Designing a nanobody against a bacterial toxin

The target is a bacterial toxin, or possibly one domain of it: MRVVKETFGFDWDEGNREKPRSHGLTPEETEEAFFDENKVAFADWKHSAKEQRITLLGKTKKGRLLNITYMIRAKKIRIITARPINRKEVALYEKAA

The starting nanobody, numbered sequentially along its chain, is: QVQLVETGGGLVQAGGSLRLSCATSGFLSSINWSGWYRQAPGKERELVASILSSGYTEYADSVKGRFTISRDNAKNTISLEMNSLKPDDTAVYYCNIILKSPRAESNWGQGTQVTVSS

Here is the predicted structure of the unmutated complex.
């Protein structure tokens, strides 16, 4: 499973590589959530319309539920923020699961 | 990849109703999230209603209780029923979607004009 994840084209650079670390997450763990078959994605409700930001609720291989905000840039996934899911978001994930 | 075509706009008097439709070129079963946006002249595009594949809906406070979003998988359409329209609802309305595939994208359509006269 490890190698296939990189073919989805994640966009990491110095501007975002450390964002997951503030919550004890590696970039690799953050990427795992995108392969959760039960993931839920929805538009960021309060964002500017210039570029659509997407919120993903997804589970890592170890079972950790994450809230990830990302955008598509040059056909790659660019992660903006990543954090553990909160209580209100658990319901959204479980209803879609 | 997925094309979106909005229809159903028009001119209506305040207090009236319209039903917008969004035809998608893809199957709704591949869509995780759908939303209706609007953009008034000189303003940013804003999300007014959304629906998850689970059926969970959310609405902007300004339209809550007046607008209803729905999906019709058989017709591959996403609809917005708008009741009790106000002049402030005047805008071009657009639909958009988020596919289950995280890299898949949709293009904005031309939108459909809604004009509410007082």

All structures and effects on binding described here are computed predictions, not measurements.

1. What happens when the nanobody takes S30R/P102I/R103F, one mutation in CDR1 and two in CDR3? The design ranks about level with the start, which remains the current lead. Position 30 makes no steady contact as serine or arginine. Pro102 originally packs against the target's Phe34, Lys39 and Ile77, and Arg103 against its Phe8. Their replacements only graze the target, and framework Arg45 leaves target Ala49. The contacts do not explain why these losses cost so little.

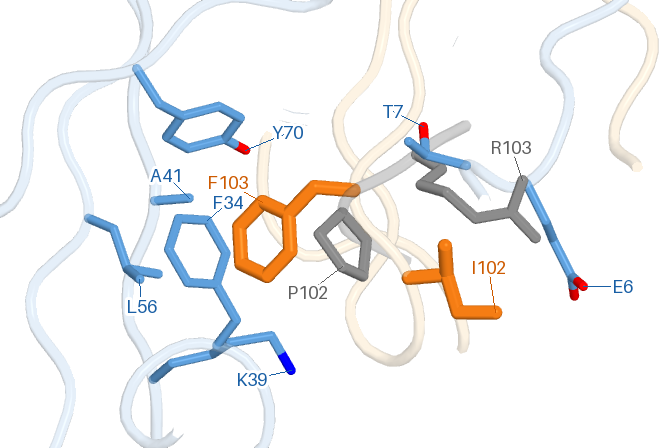
P102I and R103F are shown with target Thr7, Phe34 and Lys39, with old side chains in gray, new ones in orange and target residues in blue. Only one of the repeated predictions is pictured each time, with dashes for its possible hydrogen bonds; only those that persist from model to model count as bonds in the text.

2. How does N32Q/Y56F/E58N/R103F, spread over all three CDRs, compare? The predicted effect is neutral, and nothing is kept. The longer Gln32 hydrogen-bonds to the backbone of target Lys39 and Ala41, which Asn32 only brushed. Phe56 holds target Leu92 and adds Lys95, while Phe103 trades target Phe8 for Thr7, Phe35 and Ile77. However, Asn58 gives up the packing of Glu58 on target Trp45, and Arg45 again leaves Ala49. Gains and losses may cancel.

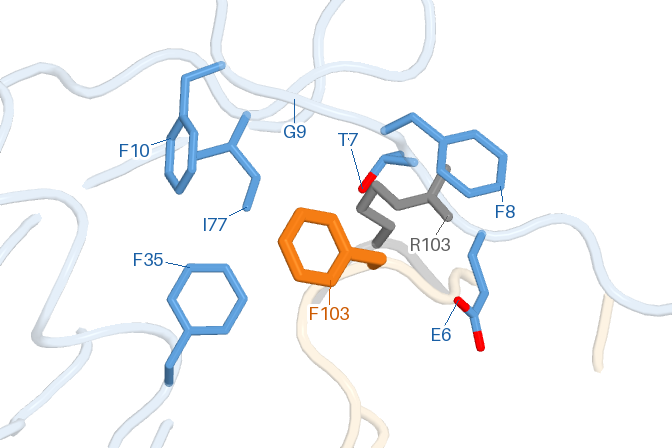
R103F is shown with target Thr7, Phe8, Phe35 and Ile77.

3. What about W33A/Y56L/R103M, again one mutation per CDR? This design is inferior by the score and has no reliable binding pose. In the current lead, Trp33 covers target Phe42 and Ala43, Tyr56 lies on Leu92, and Arg103 on Phe8. Removing two aromatic rings, especially the broad indole of Trp33, probably sacrifices hydrophobic packing, though no mutation is tested alone.

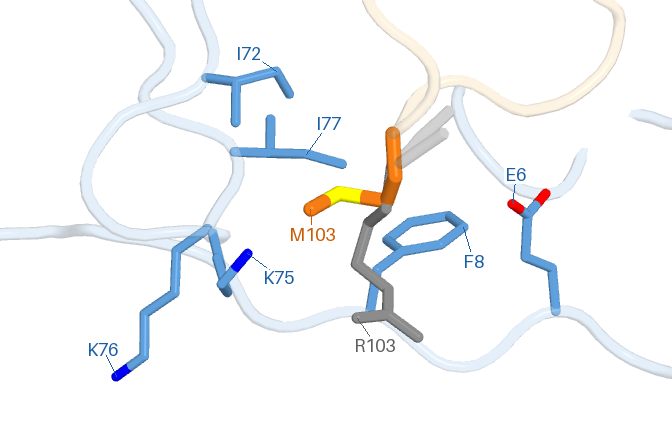
R103M is shown with target Phe8, Ile72 and Ile77.

4. What follows from N32R/L52V/S54H/N96L, which also touches every CDR? It is expected to reduce affinity sharply, and no dependable pose emerges. The binder's Leu52 normally rests on target Val40 and Phe42, which the shorter valine may struggle to reach. Arg32 could bring positive charge near target Lys39, His54 adds bulk beside target Lys95, and Leu96 removes a polar group near target Gln52. Any of these could contribute.

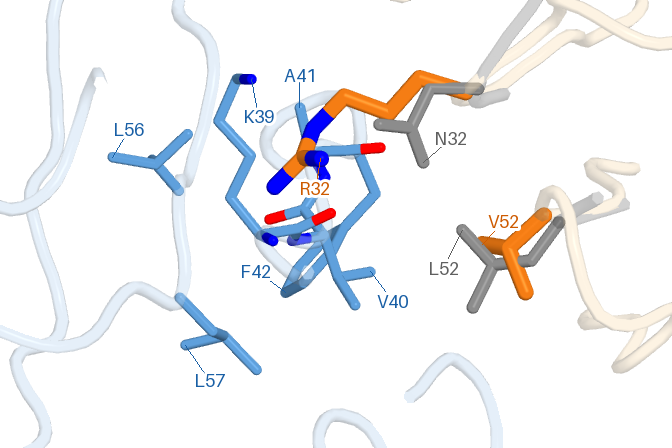
N32R and L52V are shown in superimposed models with target Lys39, Val40 and Phe42.

5. How does the single CDR2 mutation E58L fare? Its predicted effect is negative. Glu58 packs against target Trp45, and leucine might seem a natural partner for that ring, yet the complex no longer settles into a trustworthy pose. Since asparagine was tolerated in design 2, the charge itself may be dispensable. A plausible reading is that this site suits a polar side chain better than a purely hydrophobic one.

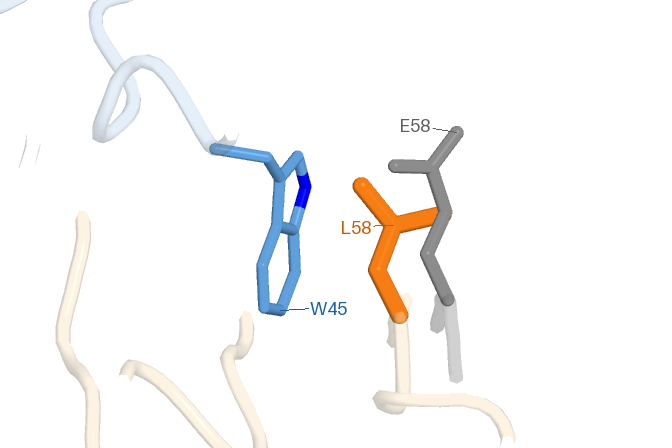
E58L is shown with target Trp45.

6. What does A104P do in CDR3? The modelled interaction gets stronger, and this design becomes the current lead. Ala104 had no steady contact, whereas Pro104 packs on target Lys39 and Ala41 and hydrogen-bonds through its backbone to target Tyr70. Its neighbors gain too: the Ser101 backbone bonds to target Lys39, and Arg103 bonds to the backbone of target Lys75, although Leu52 leaves Val40. Proline restricts backbone rotation, so it may hold the loop in a shape that fits this surface.

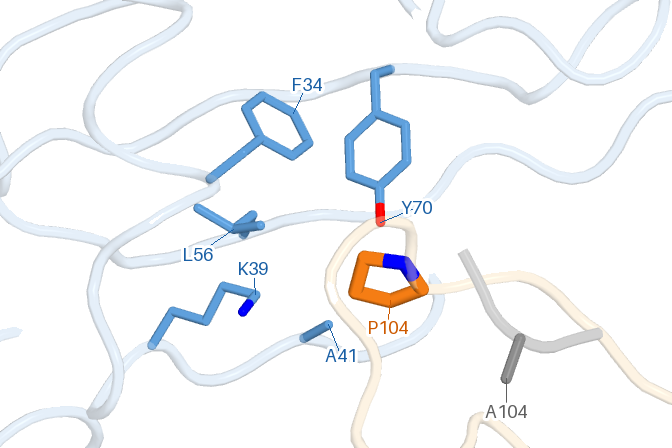
A104P is shown in superimposed models with target Lys39, Ala41 and Tyr70.

7. With Pro104 in place, what comes of N32Y/S50Y/Y56I in CDR1 and CDR2? The design ranks far worse and cannot be placed reliably on the target. Asn32 sits lightly against target residues 39 to 41, and Ser50 just brushes target Trp45, so two tyrosines may crowd these sites. Isoleucine also removes the ring that lay on target Leu92. Their separate effects are unknown.

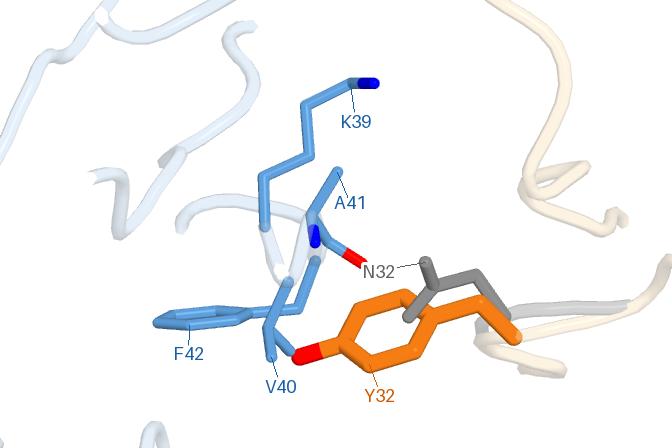
N32Y is shown in superimposed models with target Lys39, Val40, Ala41 and Phe42.

8. Does Y59E in CDR2 make a difference? Predicted affinity is essentially unchanged, so the current lead stays. Tyrosine and glutamate both make only glancing contact with target Trp45. When an aromatic ring can give way to a charged group with so little effect, the side chain probably lies at the margin of the interface.

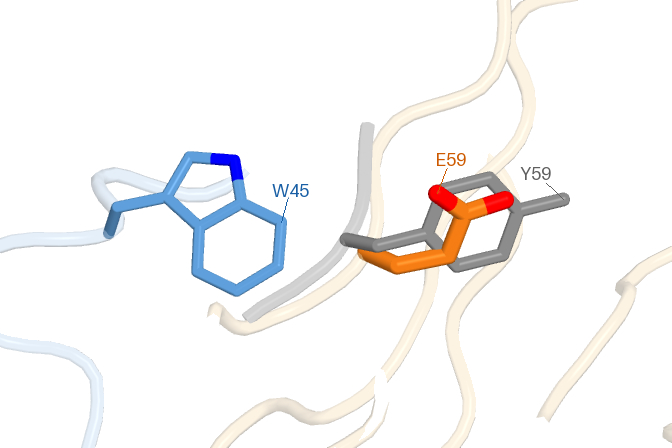
Y59E is shown with target Trp45.

9. What is the effect of S50R/N96Y/S101R/E105R, in CDR2 and CDR3? It is predicted to be strongly negative, with no credible pose. Ser50, Asn96 and Glu105 lie lightly against target Trp45, Gln52 and the Ile54/Ile72 pair respectively, and Ser101 bonds through its backbone to target Lys39. Three arginines and a tyrosine add considerable bulk and positive charge, but the combination hides which addition matters.

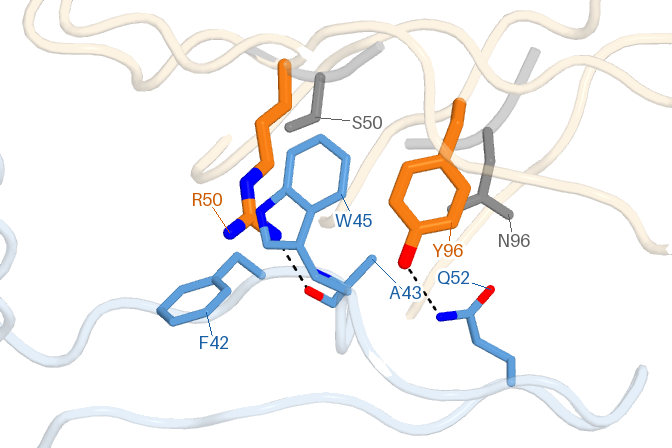
S50R and N96Y are shown with target Phe42, Ala43, Trp45 and Gln52.

10. And what about S50R alone? The modelled interaction gets much weaker, again without a reliable pose. This CDR2 mutation could therefore account for design 9 by itself. Ser50 hardly touches target Trp45, but light contact need not mean spare room. Arginine here and tyrosine in design 7 are both consistent with a space that only a small residue fits.

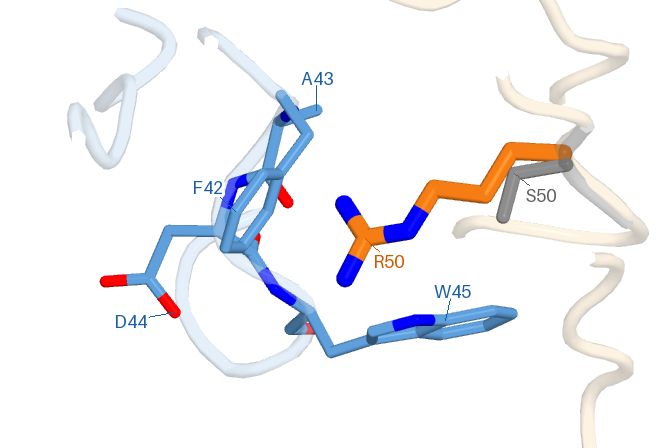
S50R is shown in superimposed models with target Phe42, Ala43, Asp44 and Trp45.

11. How does CDR3 respond to P104Y? The design ranks worse than the current lead. The pose shifts, and Tyr104 retains none of proline's contacts with target Lys39, Ala41 and Tyr70. The hydrogen bonds from Ser101 and Arg103 also vanish, and new contacts from Asn96 to target Gln52 and Pro102 to target Phe34 do not compensate. With alanine and tyrosine both behind proline, loop shape seems more important here than side-chain size.

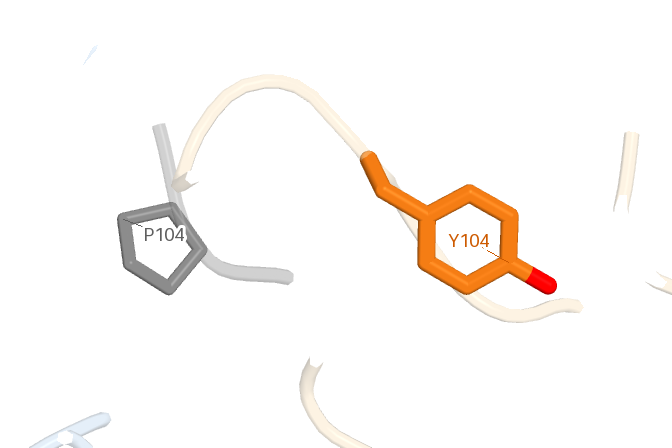
P104Y is shown in superimposed models, with no target residue near enough to be drawn.

12. Where does S53G/S54A/P102T/R103L, in CDR2 and CDR3, land? It ties with the current lead and is not kept. Gly53 and Ala54 lose the serines' contacts with target Ala96 and Lys95. In exchange, Thr102 packs on target Phe8 and Phe35, and Leu103 on Phe8, Ile72 and Ile77, though without arginine's hydrogen bond to Lys75. This part of the target appears to accept hydrophobic packing, perhaps enough to offset the losses.

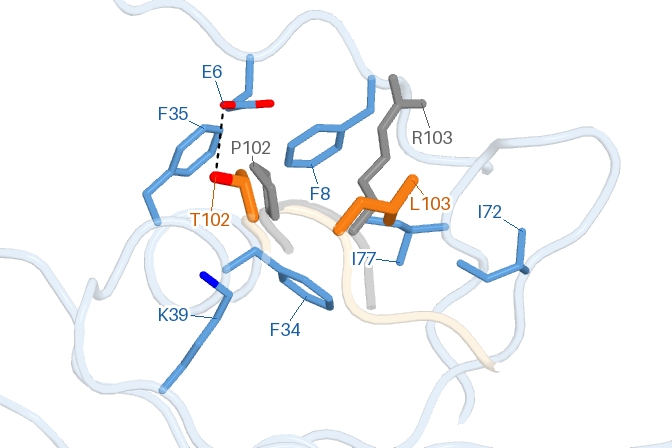
P102T and R103L are shown with target Phe8, Phe35, Ile72 and Ile77.

13. What happens with S54V/E58W/I98K/P102D in the same two loops? The design is far inferior by the score, and its pose is uncertain. Ile98 normally nestles against target Ala41, Phe42 and Ile54, where burying a charged lysine would probably be costly. Trp58 also replaces the polar residue beside target Trp45, recalling design 5. Val54 and Asp102 cannot be judged separately.

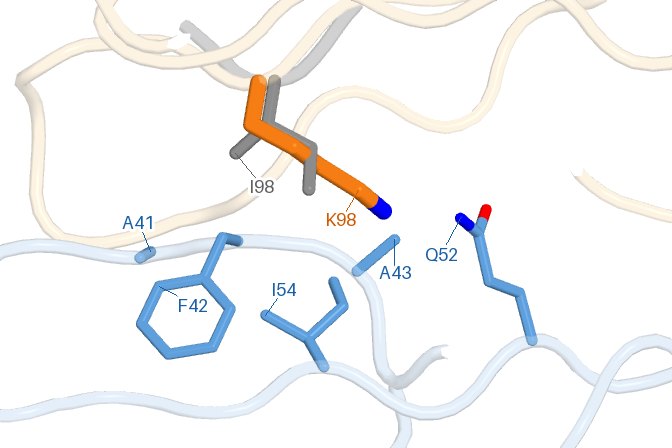
I98K is shown in superimposed models with target Ala41, Phe42, Ala43 and Ile54.

14. How does N32Y/S53N/P104S, one mutation per CDR, perform? A large drop in affinity is expected, and no convincing pose is found. Serine removes the proline that packed on target Lys39 and Ala41, probably loosening CDR3. Tyr32 may crowd the same target strand, as suspected in design 7, while Asn53 alters a marginal contact with target Ala96. The loss cannot be pinned on one mutation.

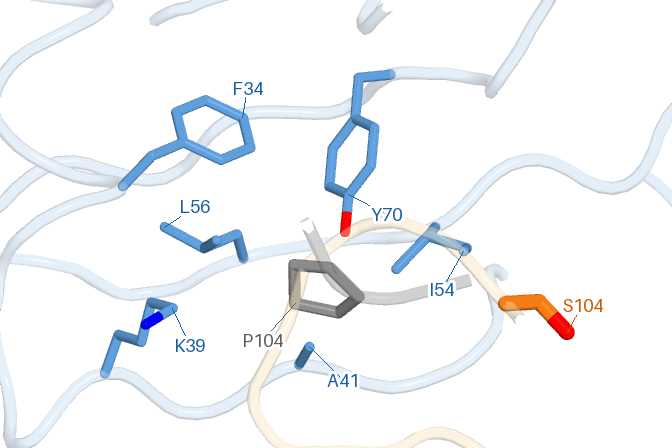
P104S is shown in superimposed models with target Lys39, Ala41 and Tyr70.

15. What results from N32Q/P102Q/E105R in CDR1 and CDR3? The combination is expected to enhance affinity and becomes the current lead. Gln32 again hydrogen-bonds to the backbone of target Lys39 and Ala41, and it packs on Val40. Gln102 reaches target Phe8. Arg105 only brushes the target, but it replaces a negative charge near target Glu6, which may help Arg103 form its new salt bridge there. Framework Tyr37 loses a hydrogen bond to target Gln52. The credit belongs to the set.

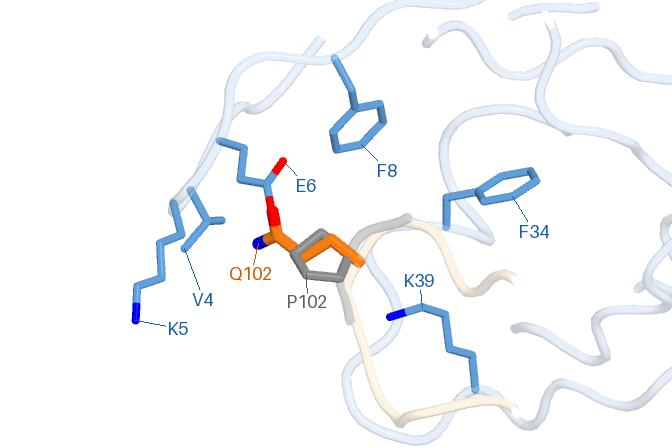
P102Q is shown with target Glu6, Phe8, Phe34 and Lys39.

16. Starting from that design, what does E58R/Y59H/P104K/S106G do in CDR2 and CDR3? The modelled interaction weakens greatly. Arg58 and His59 preserve the earlier contacts with target Trp45, but the pose shifts. Lys104 moves to target Glu6, abandoning Lys39, Ala41 and Tyr70, and Gly106 has no steady contact. The Ser101 hydrogen bond, Gln102 packing and Arg103 salt bridge all disappear. Losing proline while adding a flexible glycine plausibly disorganizes the loop.

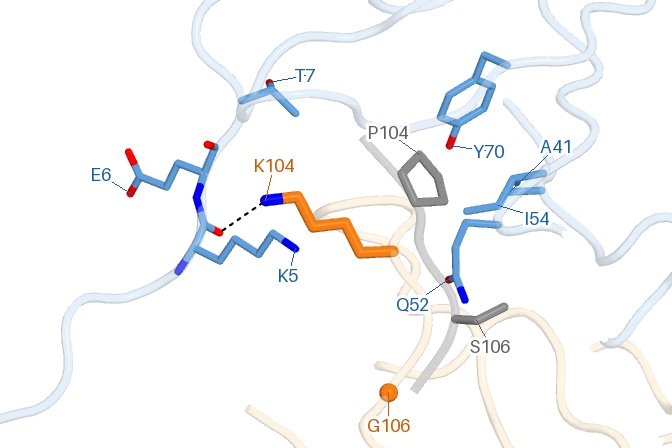
P104K and S106G are shown with target Glu6, Ala41, Gln52, Ile54 and Tyr70.

17. How does Y56F/T57I/R103F/S106P, also in CDR2 and CDR3, compare? It is superior by the score and becomes the current lead. Phe103 gives up arginine's salt bridge and hydrogen bond but packs among target Thr7, Phe8, Phe10, Phe34 and Ile77, a largely hydrophobic cluster suited to its ring. Gln102 moves from target Phe8 to Phe35. Pro106 packs on target Gln52 and Ile54, which serine only skimmed, and the binder's Tyr37 and Asn96 gain hydrogen bonds to Gln52. Phe56 stays on target Leu92, and position 57 still makes no steady contact. Since Phe103 brought no net gain in designs 1 and 2, any benefit may depend on the surrounding loop.

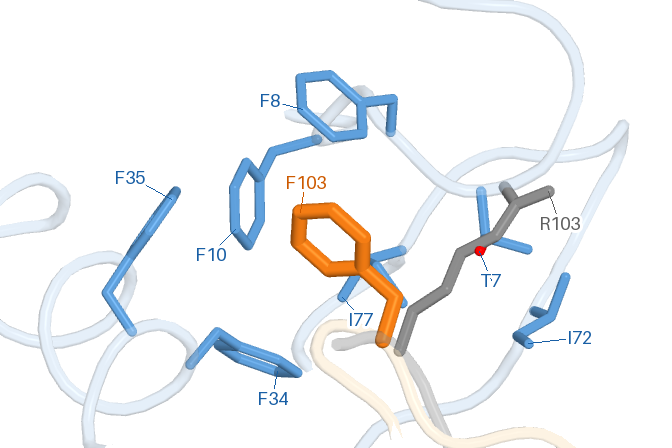
R103F is shown with target Thr7, Phe8, Phe10, Phe34 and Ile77.

Design 17 is the best overall, carrying N32Q/Y56F/T57I/P102Q/R103F/A104P/E105R/S106P. It ranks far better than the start, and its interface is predicted with moderate confidence. Its sequence is: QVQLVETGGGLVQAGGSLRLSCATSGFLSSIQWSGWYRQAPGKERELVASILSSGFIEYADSVKGRFTISRDNAKNTISLEMNSLKPDDTAVYYCNIILKSQFPRPNWGQGTQVTVSS

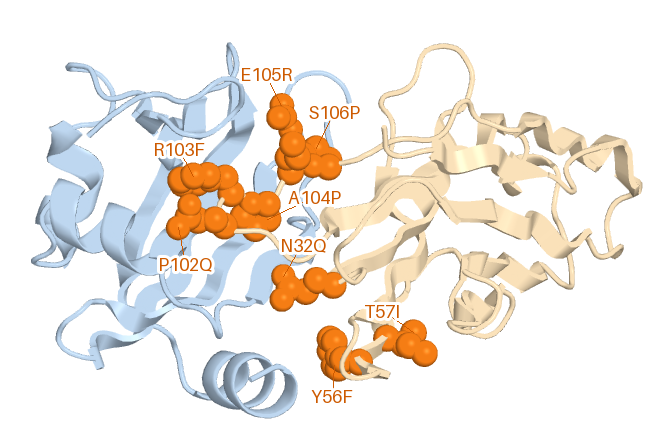
The final complex is shown with the target in pale blue, the nanobody in pale orange and the mutated side chains as orange spheres.

So what does this target want from a binder? The predictions favor hydrophobic cover over its strand residues Ala41, Phe42, Ala43 and Ile54, supplied by the nanobody's Trp33, Leu52 and Ile98, together with a well-shaped CDR3. Proline at 104 has the clearest support, having been tested alone. With less certainty, since they arrived in groups, the predictions favor Phe103 in the target's aromatic cluster, Pro106 against target Gln52 and Ile54, and Gln32 for hydrogen bonds to the target's backbone. Around these, the best design has an aromatic residue at 56 on target Leu92, Leu47 and Glu58 on target Trp45, and Tyr37, Asn96 and Trp108 hydrogen-bonding to target Gln52.

The predictions argue most directly against arginine at nanobody position 50, leucine at 58 and tyrosine in place of Pro104. Combined mutations also suggest avoiding other large residues at 50, other replacements of Pro104, arginine or tyrosine at 32, a small residue at 33 and a charge at 98.